The target is a DUF1795 domain-containing protein from Saccharophagus degradans: MLRLLGLCIFIAFSPLCWGEPIALADGLMLDAEVAQKHKLTIKMEKVDTFGGLETLVGRVNGRLAYFVSAVPIDQPARKSVLWQRLSAELKRNSDQKRYTLLREGTVASEHAFDVEYKVVDYTQAGTRKIQIYYLLDASKSSYWVTATTVVVPELHATLARTNLLVSLLRPASP

The starting binder is a 114-residue nanobody: DVQLQESGGGLVQAGGSLRLSCAASGSIDDILVMGWWRQAPGKEREFVARILNTGSIKLADSVKGRFTISIDSAENTLALQMNRLKPEDTAVYYCFAYFGLDYWGQGTQVTVSS

The predicted pose of the binder on its target:
């Protein structure tokens, strides 16, 4: 309740008026204020993708653009092993046993992660999917992060946004 | 080539127990997420439980204290122990798994009579 104009201004700038950090996975956080500063419009929502993981939904101009979810890895990722496993799964379980690697690279993290990614185009059960797979690796924690684009013709712009989002992910504590 | 097959569904009276099993046609040791969803007639599919490759478990609030999820590596199966069943637990239960791609079973019916 407003009591004085100055008090209302202080309450409006207090942490109570700001969102809590977003937890994508156990130990993996995104500061909502930092995401907003970088003009990312994101919110945790319930979606049926990623096997029921909590999912961060990204919007562009009010429209659904991408989904992001994360899974912790129980030991530091052996990067080549996980990438080889992904390739095997895509080859065996995609329609026509085919997939296309559209792009791969790294992301400069604002925090302590080494980040590699691959962008993969495949069809599963009649549905075309463009998935962006990230391996986030740090000394004590590793994560498999997946982004799914909703707007295929804008893949380049979506990849730039999801790479930015992933660059901002941080460990919950040292 | 991961294929999932549920079993153990059936009819049970309220207060009873059932154990669902999900057999996988491939190694589950490296799968990142395994779990259970359910769908009641006329409702959207809802999350029940999942277990991560780290051993971390999450249960829906509606089943906490009553359901237990586990992996039997020797049998290459995922299990859902359901105790103190209620009529509102009536649904088709789907096994799912995730590593890069989503894998779903065909579902098994659980019916809890009053």
């Amino acid at each position: 309740m407003l009591r004085l104009l100055g008090l209302c201004i202080f309450i409006a700038f207090s942490p109570l008026c700001w969102g809590e950090p977003i937890a994508l996975a156990d130990g993996l956080m995104l500061d909502a204020e930092v995401a907003q500063k970088h003009k990312l419009t994101i919110k945790m929502e319930k979606v049926d993708t990623f096997g029921g993981l909590e999912t961060l939904v990204g919007r562009v101009n009010g429209r659904l653009a991408y989904f992001v979810s994360a899974v912790p890895i129980d030991q530091p990722a052996r990067k080549s092993v996980l990438w080889q496993r992904l390739s095997a799964e895509l080859k065996r379980n995609s329609d026509q046993k085919r997939y296309t690697l559209l792009r791969e690279g790294t992301v400069a993290s604002e925090h302590a992660f080494d980040v590699e990614y691959k962008v993969v185009d495949y069809t599963q059960a009649g549905t075309r999917k463009i998935q962006i797979y990230y391996l986030l690796d740090a000394s004590k924690s590793s994560y498999w992060v997946t982004a799914t684009t909703v707007v295929v013709p804008e893949l380049h712009a979506t990849l730039a946004r999801t790479n930015l989002l992933v660059s901002l992910l941080r460990p919950a504590s040292p | 080539d991961v294929q999932l097959q549920e079993s153990g569904g059936g009819l049970v009276q309220a207060g009873g127990s059932l154990r669902l099993s999900c057999a996988a046609s491939g190694s589950i040791d490296d799968i990142l997420v395994m779990g259970w969803w359910r769908q009641a007639p006329g409702k959207e599919r809802e999350f029940v439980a999942r277990i991560l490759n780290t051993g971390s478990i999450k249960l829906a609030d509606s089943v906490k204290g009553r359901f237990t999820i586990s992996i039997d590596s020797a049998e290459n199966t995922l299990a859902l122990q359901m105790n103190r069943l209620k009529p509102e637990d009536t649904a088709v239960y789907y096994c799912f798994a995730y590593f890069g791609l989503d894998y779903w079973g065909q579902g098994t019916q659980v019916t809890v009579s009053s």

Residues are numbered sequentially along each chain, not by an antibody scheme. All structures and outcomes here are computed predictions about the interface, not measurements.

The site spans a target helix (Arg85 to Asn93), strand residues including Tyr122, Tyr133 and Trp144, and a loop around Phe50. The nanobody meets it mainly through its CDR3 loop. Each variant changes the best binder so far, called the reference, and is compared with it.

Are Thr54 to Val and Tyr98 to Asp bad news for binding? Yes, predicted binding suffers badly, and no reliable pose emerges. Tyr98 in CDR3 had packed against target Phe50 and Trp144, so putting a charge among those rings is a likely cost, though the CDR2 change may contribute.

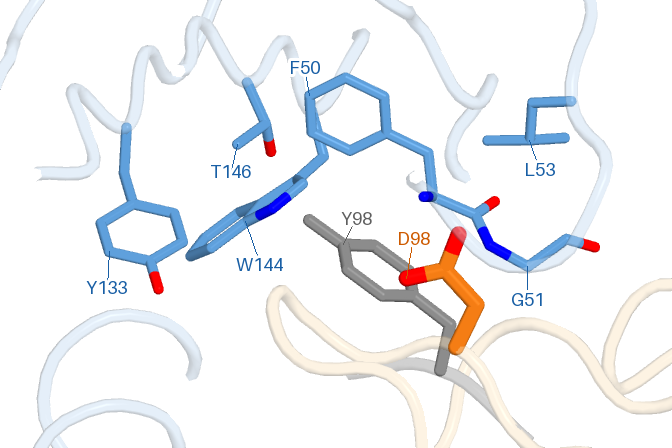
Tyr98 to Asp, laid onto the earlier pose near target Phe50 and Trp144, with the old side chain gray, the new orange and target residues blue. In every panel, a dashed line is a polar contact in that particular model; the text goes by what most predictions agree on, which may be fewer bonds.

What would you expect from Asn53 to Val with Leu101 to Ser? Weaker predicted binding. Val53 cannot keep asparagine's hydrogen bond to the backbone of target Pro72, and little Ser101 gives up leucine's packing between the target helix and Tyr122.

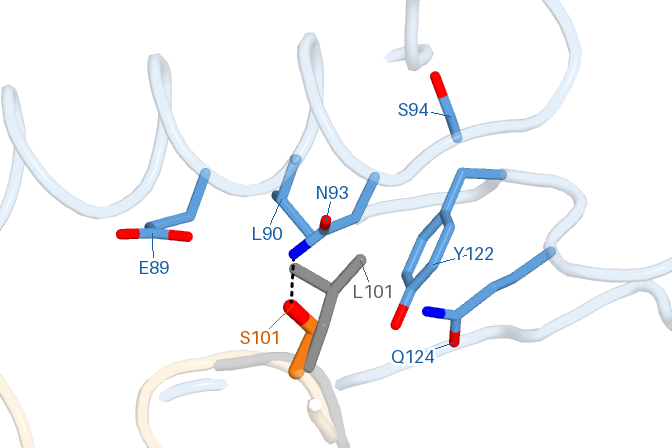
Leu101 to Ser beside target Leu90, Asn93 and Tyr122.

What do Asp102 to Arg and Tyr103 to Arg do to binding? They severely impair it in the prediction, leaving the pose uncertain. Tyr103 had hydrogen-bonded to target Glu89 and Asn93, and added positive charge may sit poorly near target Arg92.

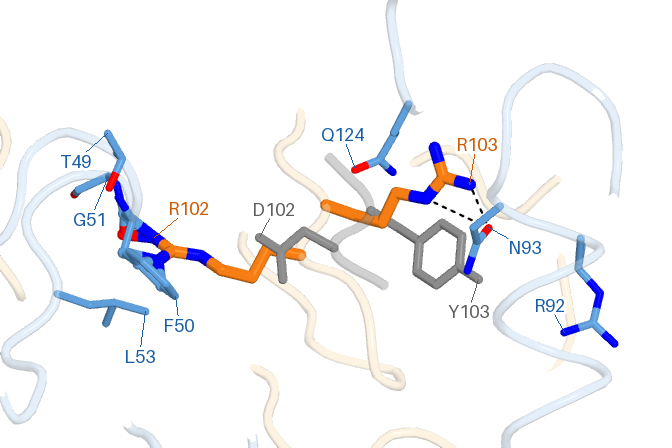
Asp102 to Arg and Tyr103 to Arg near target Arg92, Asn93 and Gln124.

Is Asp30 to Ser with Tyr98 to Asp bad news? Yes, predicted binding drops sharply, with no dependable pose. Tyr98's ring is removed again, along with the CDR1 charge that paired with target Arg85.

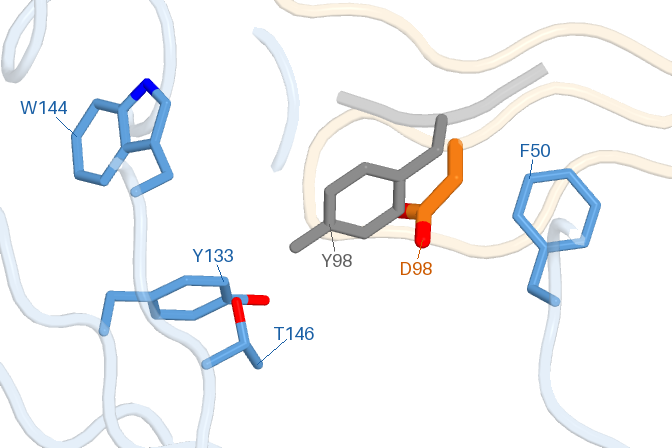
Tyr98 to Asp near target Phe50, Trp144 and Thr146.

What should we expect of Leu32 to Met and Phe99 to Asp? Much weaker predicted binding, and no convincing complex. Phe99 had rested against target Leu82, Leu86 and Trp144, a greasy patch that probably suits aspartate poorly, especially with target Glu89 alongside.

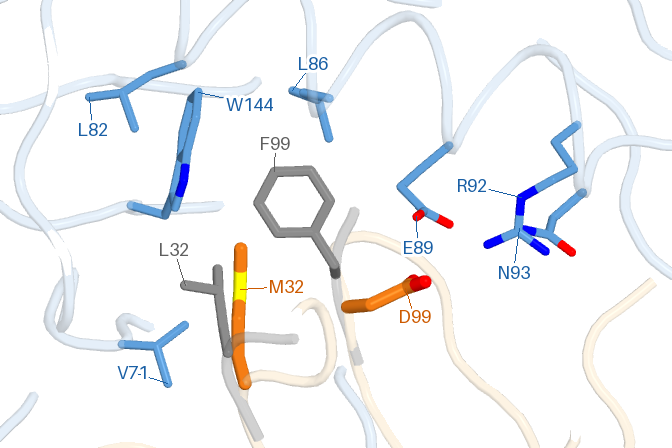
Phe99 to Asp and Leu32 to Met near target Leu86, Glu89 and Trp144.

How do Phe99 to Gln and Leu101 to Ser affect binding? They are predicted to impair it greatly, and the binder cannot be placed reliably. Both hydrophobic side chains facing the target helix turn polar, suggesting that lost packing hurts even without a new charge.

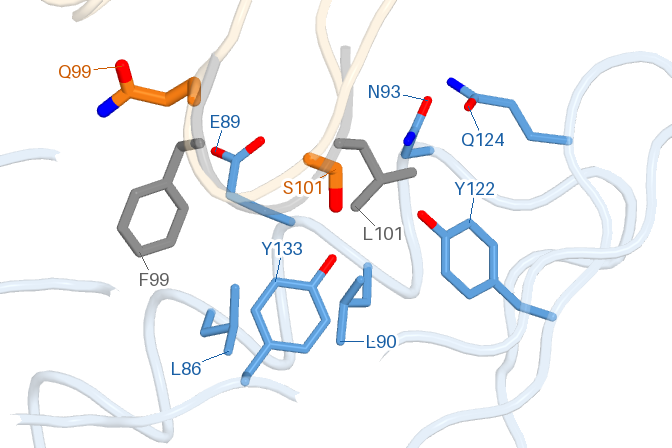
Phe99 to Gln and Leu101 to Ser near target Leu86, Leu90 and Tyr122.

Are Asn53 to His and Gly100 to Phe bad news? No, good news: predicted binding rises, and this becomes the reference. Phe100 keeps glycine's backbone hydrogen bond to target Tyr133 and takes over the patch Phe99 had covered: target Leu82, Arg85, Leu86, Glu89 and Trp144. His53 preserves the bond to target Pro72, so the new phenyl ring is a plausible explanation, though it is not tested alone.

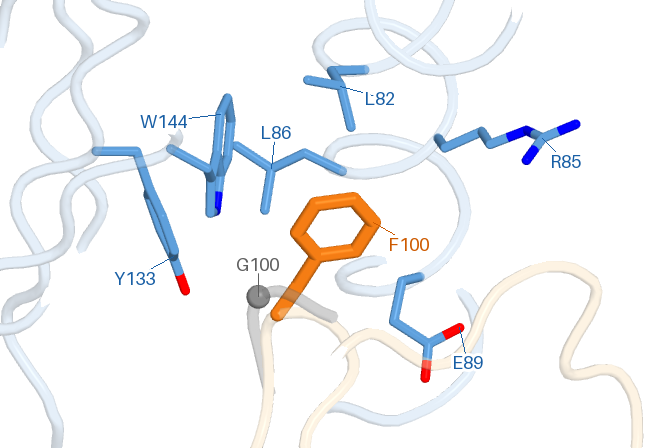
Gly100 to Phe among target Leu82, Leu86, Tyr133 and Trp144.

What would you expect from His53 to Tyr with Leu101 to Glu? Far weaker predicted binding. Tyr53 adds contacts and Glu101 forms a salt bridge with target Lys129, but leucine's packing disappears, as do CDR3's backbone bonds to target Tyr133 and Gln124. The new contacts apparently cannot replace a well-seated loop.

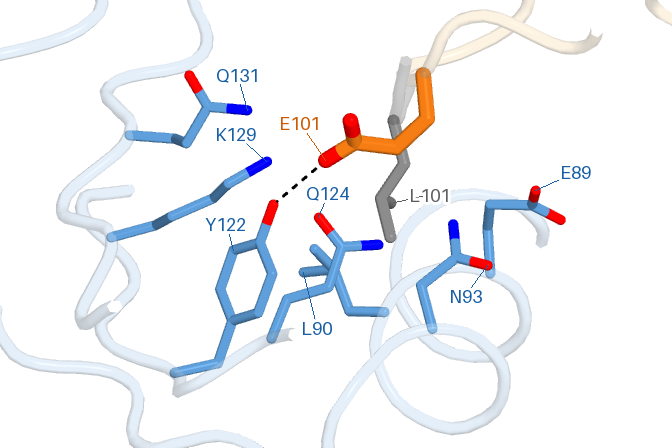
Leu101 to Glu near target Tyr122, Gln124 and Lys129.

What do Leu32 to Met, His53 to Ser and Asp102 to Glu do? They leave predicted binding about unchanged, so the reference stays. Met32 packs against target Trp144 and Glu102 pairs with target Lys129, while Ser53 loses the bond to target Pro72. Gains and losses may cancel.

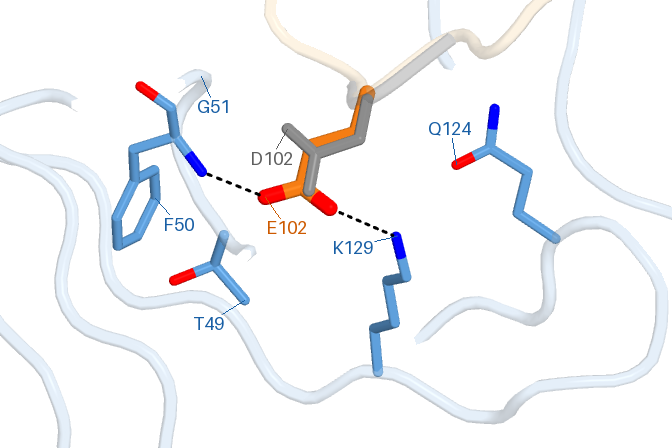
Asp102 to Glu near target Phe50, Gln124 and Lys129.

Do Thr54 to Asp, Leu101 to Gly and Asp102 to Glu spell trouble? Yes, predicted binding suffers heavily, with no trustworthy pose. Glu102 was just tolerated in other company, so suspicion falls on stripping away leucine's packing and on placing an acid near target Asp74.

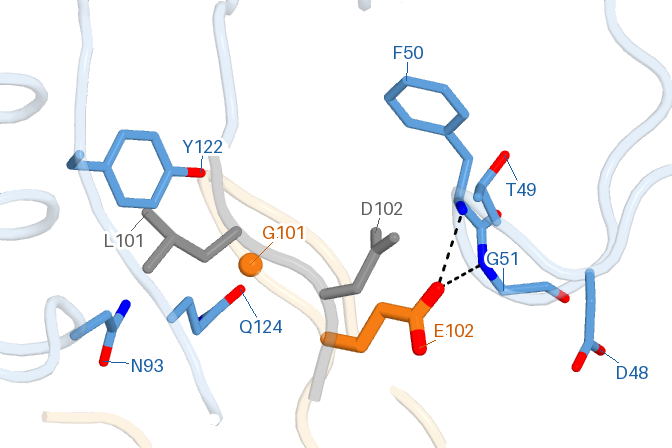
Asp102 to Glu and Leu101 to Gly near target Phe50, Tyr122 and Gln124.

What might Phe100 to Glu and Leu101 to Gly do to binding strength? They are predicted to weaken it drastically, leaving no clear pose. The side chains covering target Leu86, Leu90 and Trp144 are gone, and target Glu89 may repel the new glutamate.

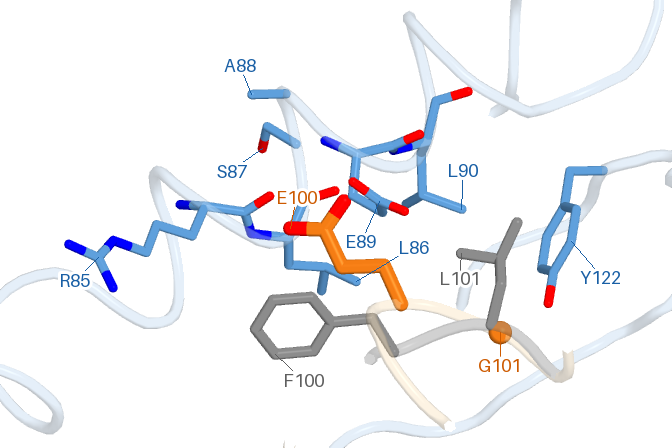
Phe100 to Glu and Leu101 to Gly, laid onto the earlier pose near target Leu86, Glu89 and Leu90.

How do His53 to Asn, Thr54 to Gly and Phe99 to Asn affect binding? They enhance predicted binding, and all carry forward. Asn53 now hydrogen-bonds to target Arg78, while binder Leu52 and Phe96 gain packing. Thr54 had only grazed the target, and Phe99 had been left packing against target Glu89 alone. Its ring is probably dispensable now that Phe100 covers the hydrophobic patch.

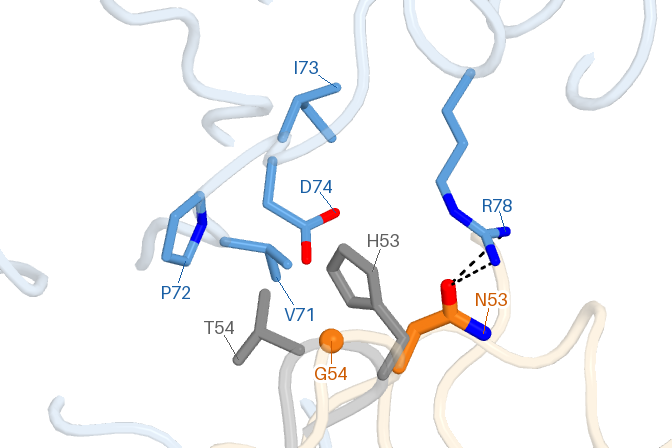
His53 to Asn and Thr54 to Gly near target Pro72, Asp74 and Arg78.

Are Arg50 to Lys, Asn99 to Glu and Asp102 to Phe bad news? Yes, predicted binding falls steeply. Glu99 brings a like charge close to target Glu89. Phe102 finds some packing but loses aspartate's hydrogen bonds to target Thr49, Phe50 and Gln124. Binder position 50 makes only glancing contact either way.

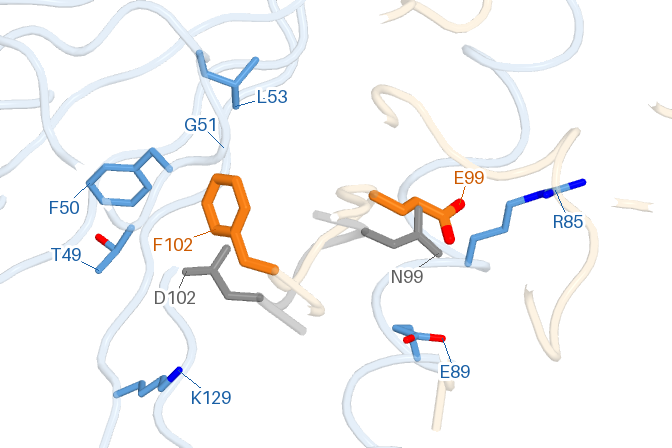
Asp102 to Phe and Asn99 to Glu near target Thr49, Phe50 and Glu89.

What would you expect from Phe96 to Leu with Tyr98 to Trp? Stronger predicted binding, making this the reference. Trp98 still lies against target Phe50 and trades a hydrogen bond to target Thr146 for packing, while Leu96 keeps only the contact with target Gly51. The smaller neighbor may make room for the larger ring. Binder Asn99 also gains a hydrogen bond to target Glu89.

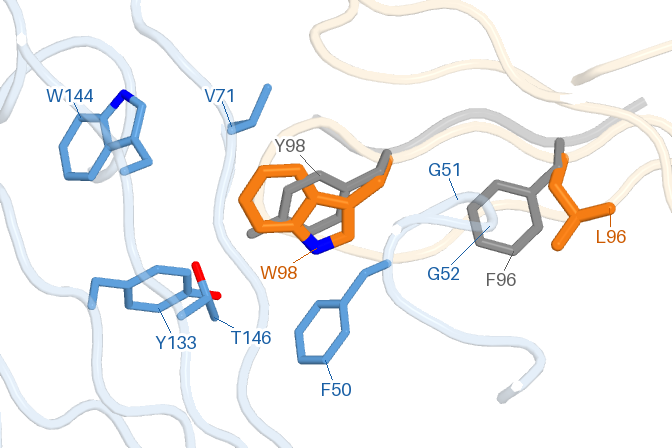
Tyr98 to Trp and Phe96 to Leu near target Phe50, Gly51 and Thr146.

What do Gly35 to Phe, Lys58 to Ser and Leu101 to Phe do? They greatly impair predicted binding. Phe101 keeps leucine's partners and Ser58 loses only a faint contact, but Phe35 meets target Leu53 and the pose shifts. Bulk replacing glycine may push the binder out of position.

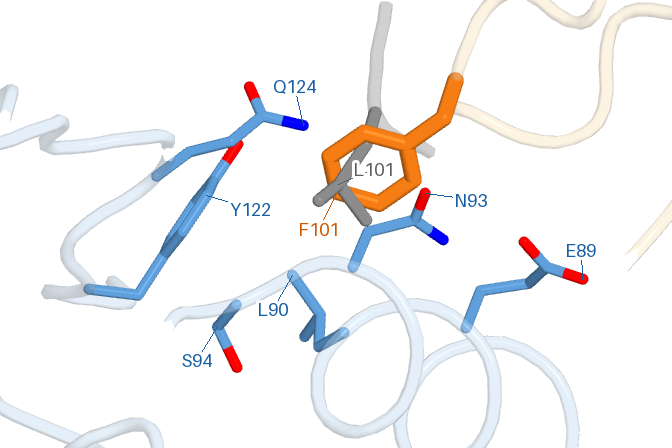
Leu101 to Phe among target Leu90, Asn93 and Tyr122.

Is Arg50 to Gly with Phe100 to Ser bad news? Yes, predicted binding suffers greatly, and the pose becomes unreliable. Arg50 had by now formed a salt bridge with target Glu54, and serine is probably too small and polar to replace Phe100 against target Leu86 and Trp144.

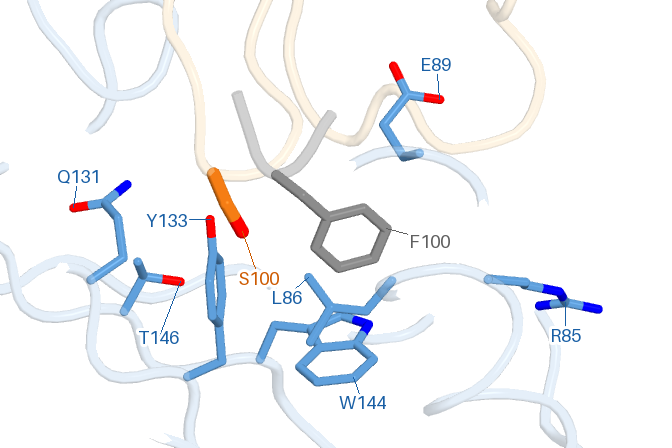
Phe100 to Ser, laid onto the earlier pose near target Leu86, Tyr133 and Trp144.

What should we expect of Gly54 to Thr, Trp98 to Tyr and Asn99 to Leu? Much weaker predicted binding. Leu99 cannot hydrogen-bond to target Glu89, and the binder's first two residues lose their bonds to target Asn93. Yet Thr54 and Tyr98 recover earlier contacts, so the size of the drop is only partly explained.

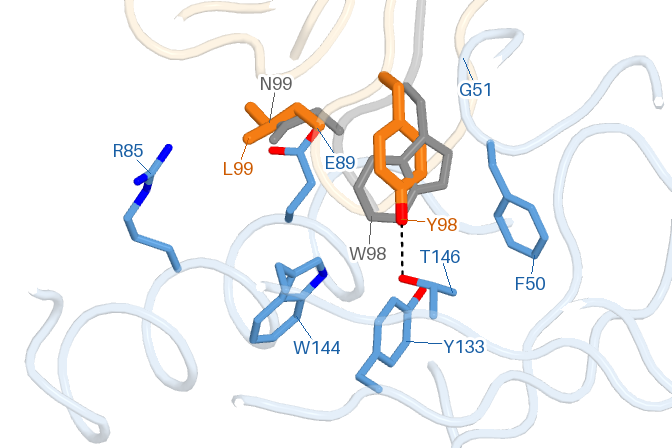
Trp98 to Tyr and Asn99 to Leu near target Phe50, Glu89 and Thr146.

How do Phe100 to Tyr and Leu101 to Phe affect binding? They strongly impair it in the prediction. Tyr100 gains a hydrogen bond to target Trp144 but stops packing against target Arg85 and Tyr133, and the binder's N-terminal bonds to target Asn93 vanish. Phe101 retains leucine's partners. Crowding is possible, though the contacts do not establish it.

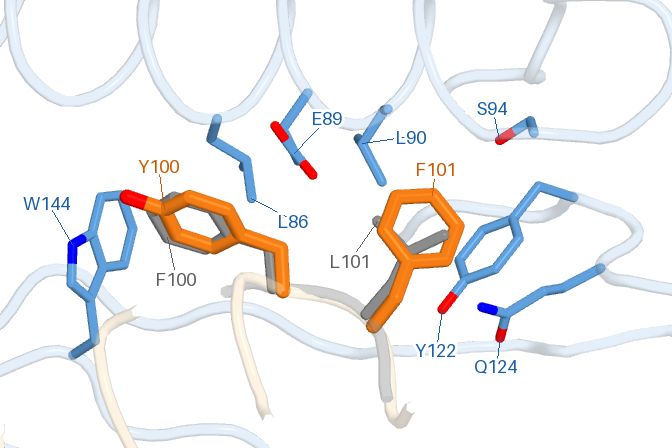
Phe100 to Tyr and Leu101 to Phe near target Leu86, Tyr122 and Trp144.

The best design overall carries Thr54 to Gly, Phe96 to Leu, Tyr98 to Trp, Phe99 to Asn and Gly100 to Phe. Its interface is confidently modelled, and it is predicted to bind far better than the start.

Its sequence is: DVQLQESGGGLVQAGGSLRLSCAASGSIDDILVMGWWRQAPGKEREFVARILNGGSIKLADSVKGRFTISIDSAENTLALQMNRLKPEDTAVYYCLAWNFLDYWGQGTQVTVSS

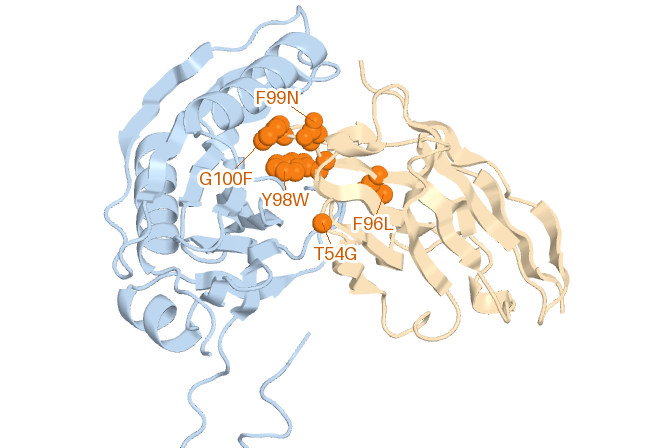
The final complex, with the target pale blue, the binder pale orange and side chains that differ from the start as orange spheres.

So what does this target want? The predictions favor a hydrophobic CDR3 core: Trp98 against target Phe50 and Thr146, with Leu96 beside it; Phe100 against target Leu86, Tyr133 and Trp144; and Leu101 between target Leu90 and Tyr122. Around it they favor hydrogen bonders: neutral Asn99 facing target Glu89, Asp102 at the target's Thr49 loop, and Tyr103 at target Glu89 and Asn93. Binder Arg50 adds a salt bridge to target Glu54.

Since changes always came in groups, single-position lessons remain inferences. Still, the predictions argue against acids at binder positions 98 to 101, serine at 100, small residues at 101, and extra bulk at 35 or beyond phenylalanine at 100 and leucine at 101.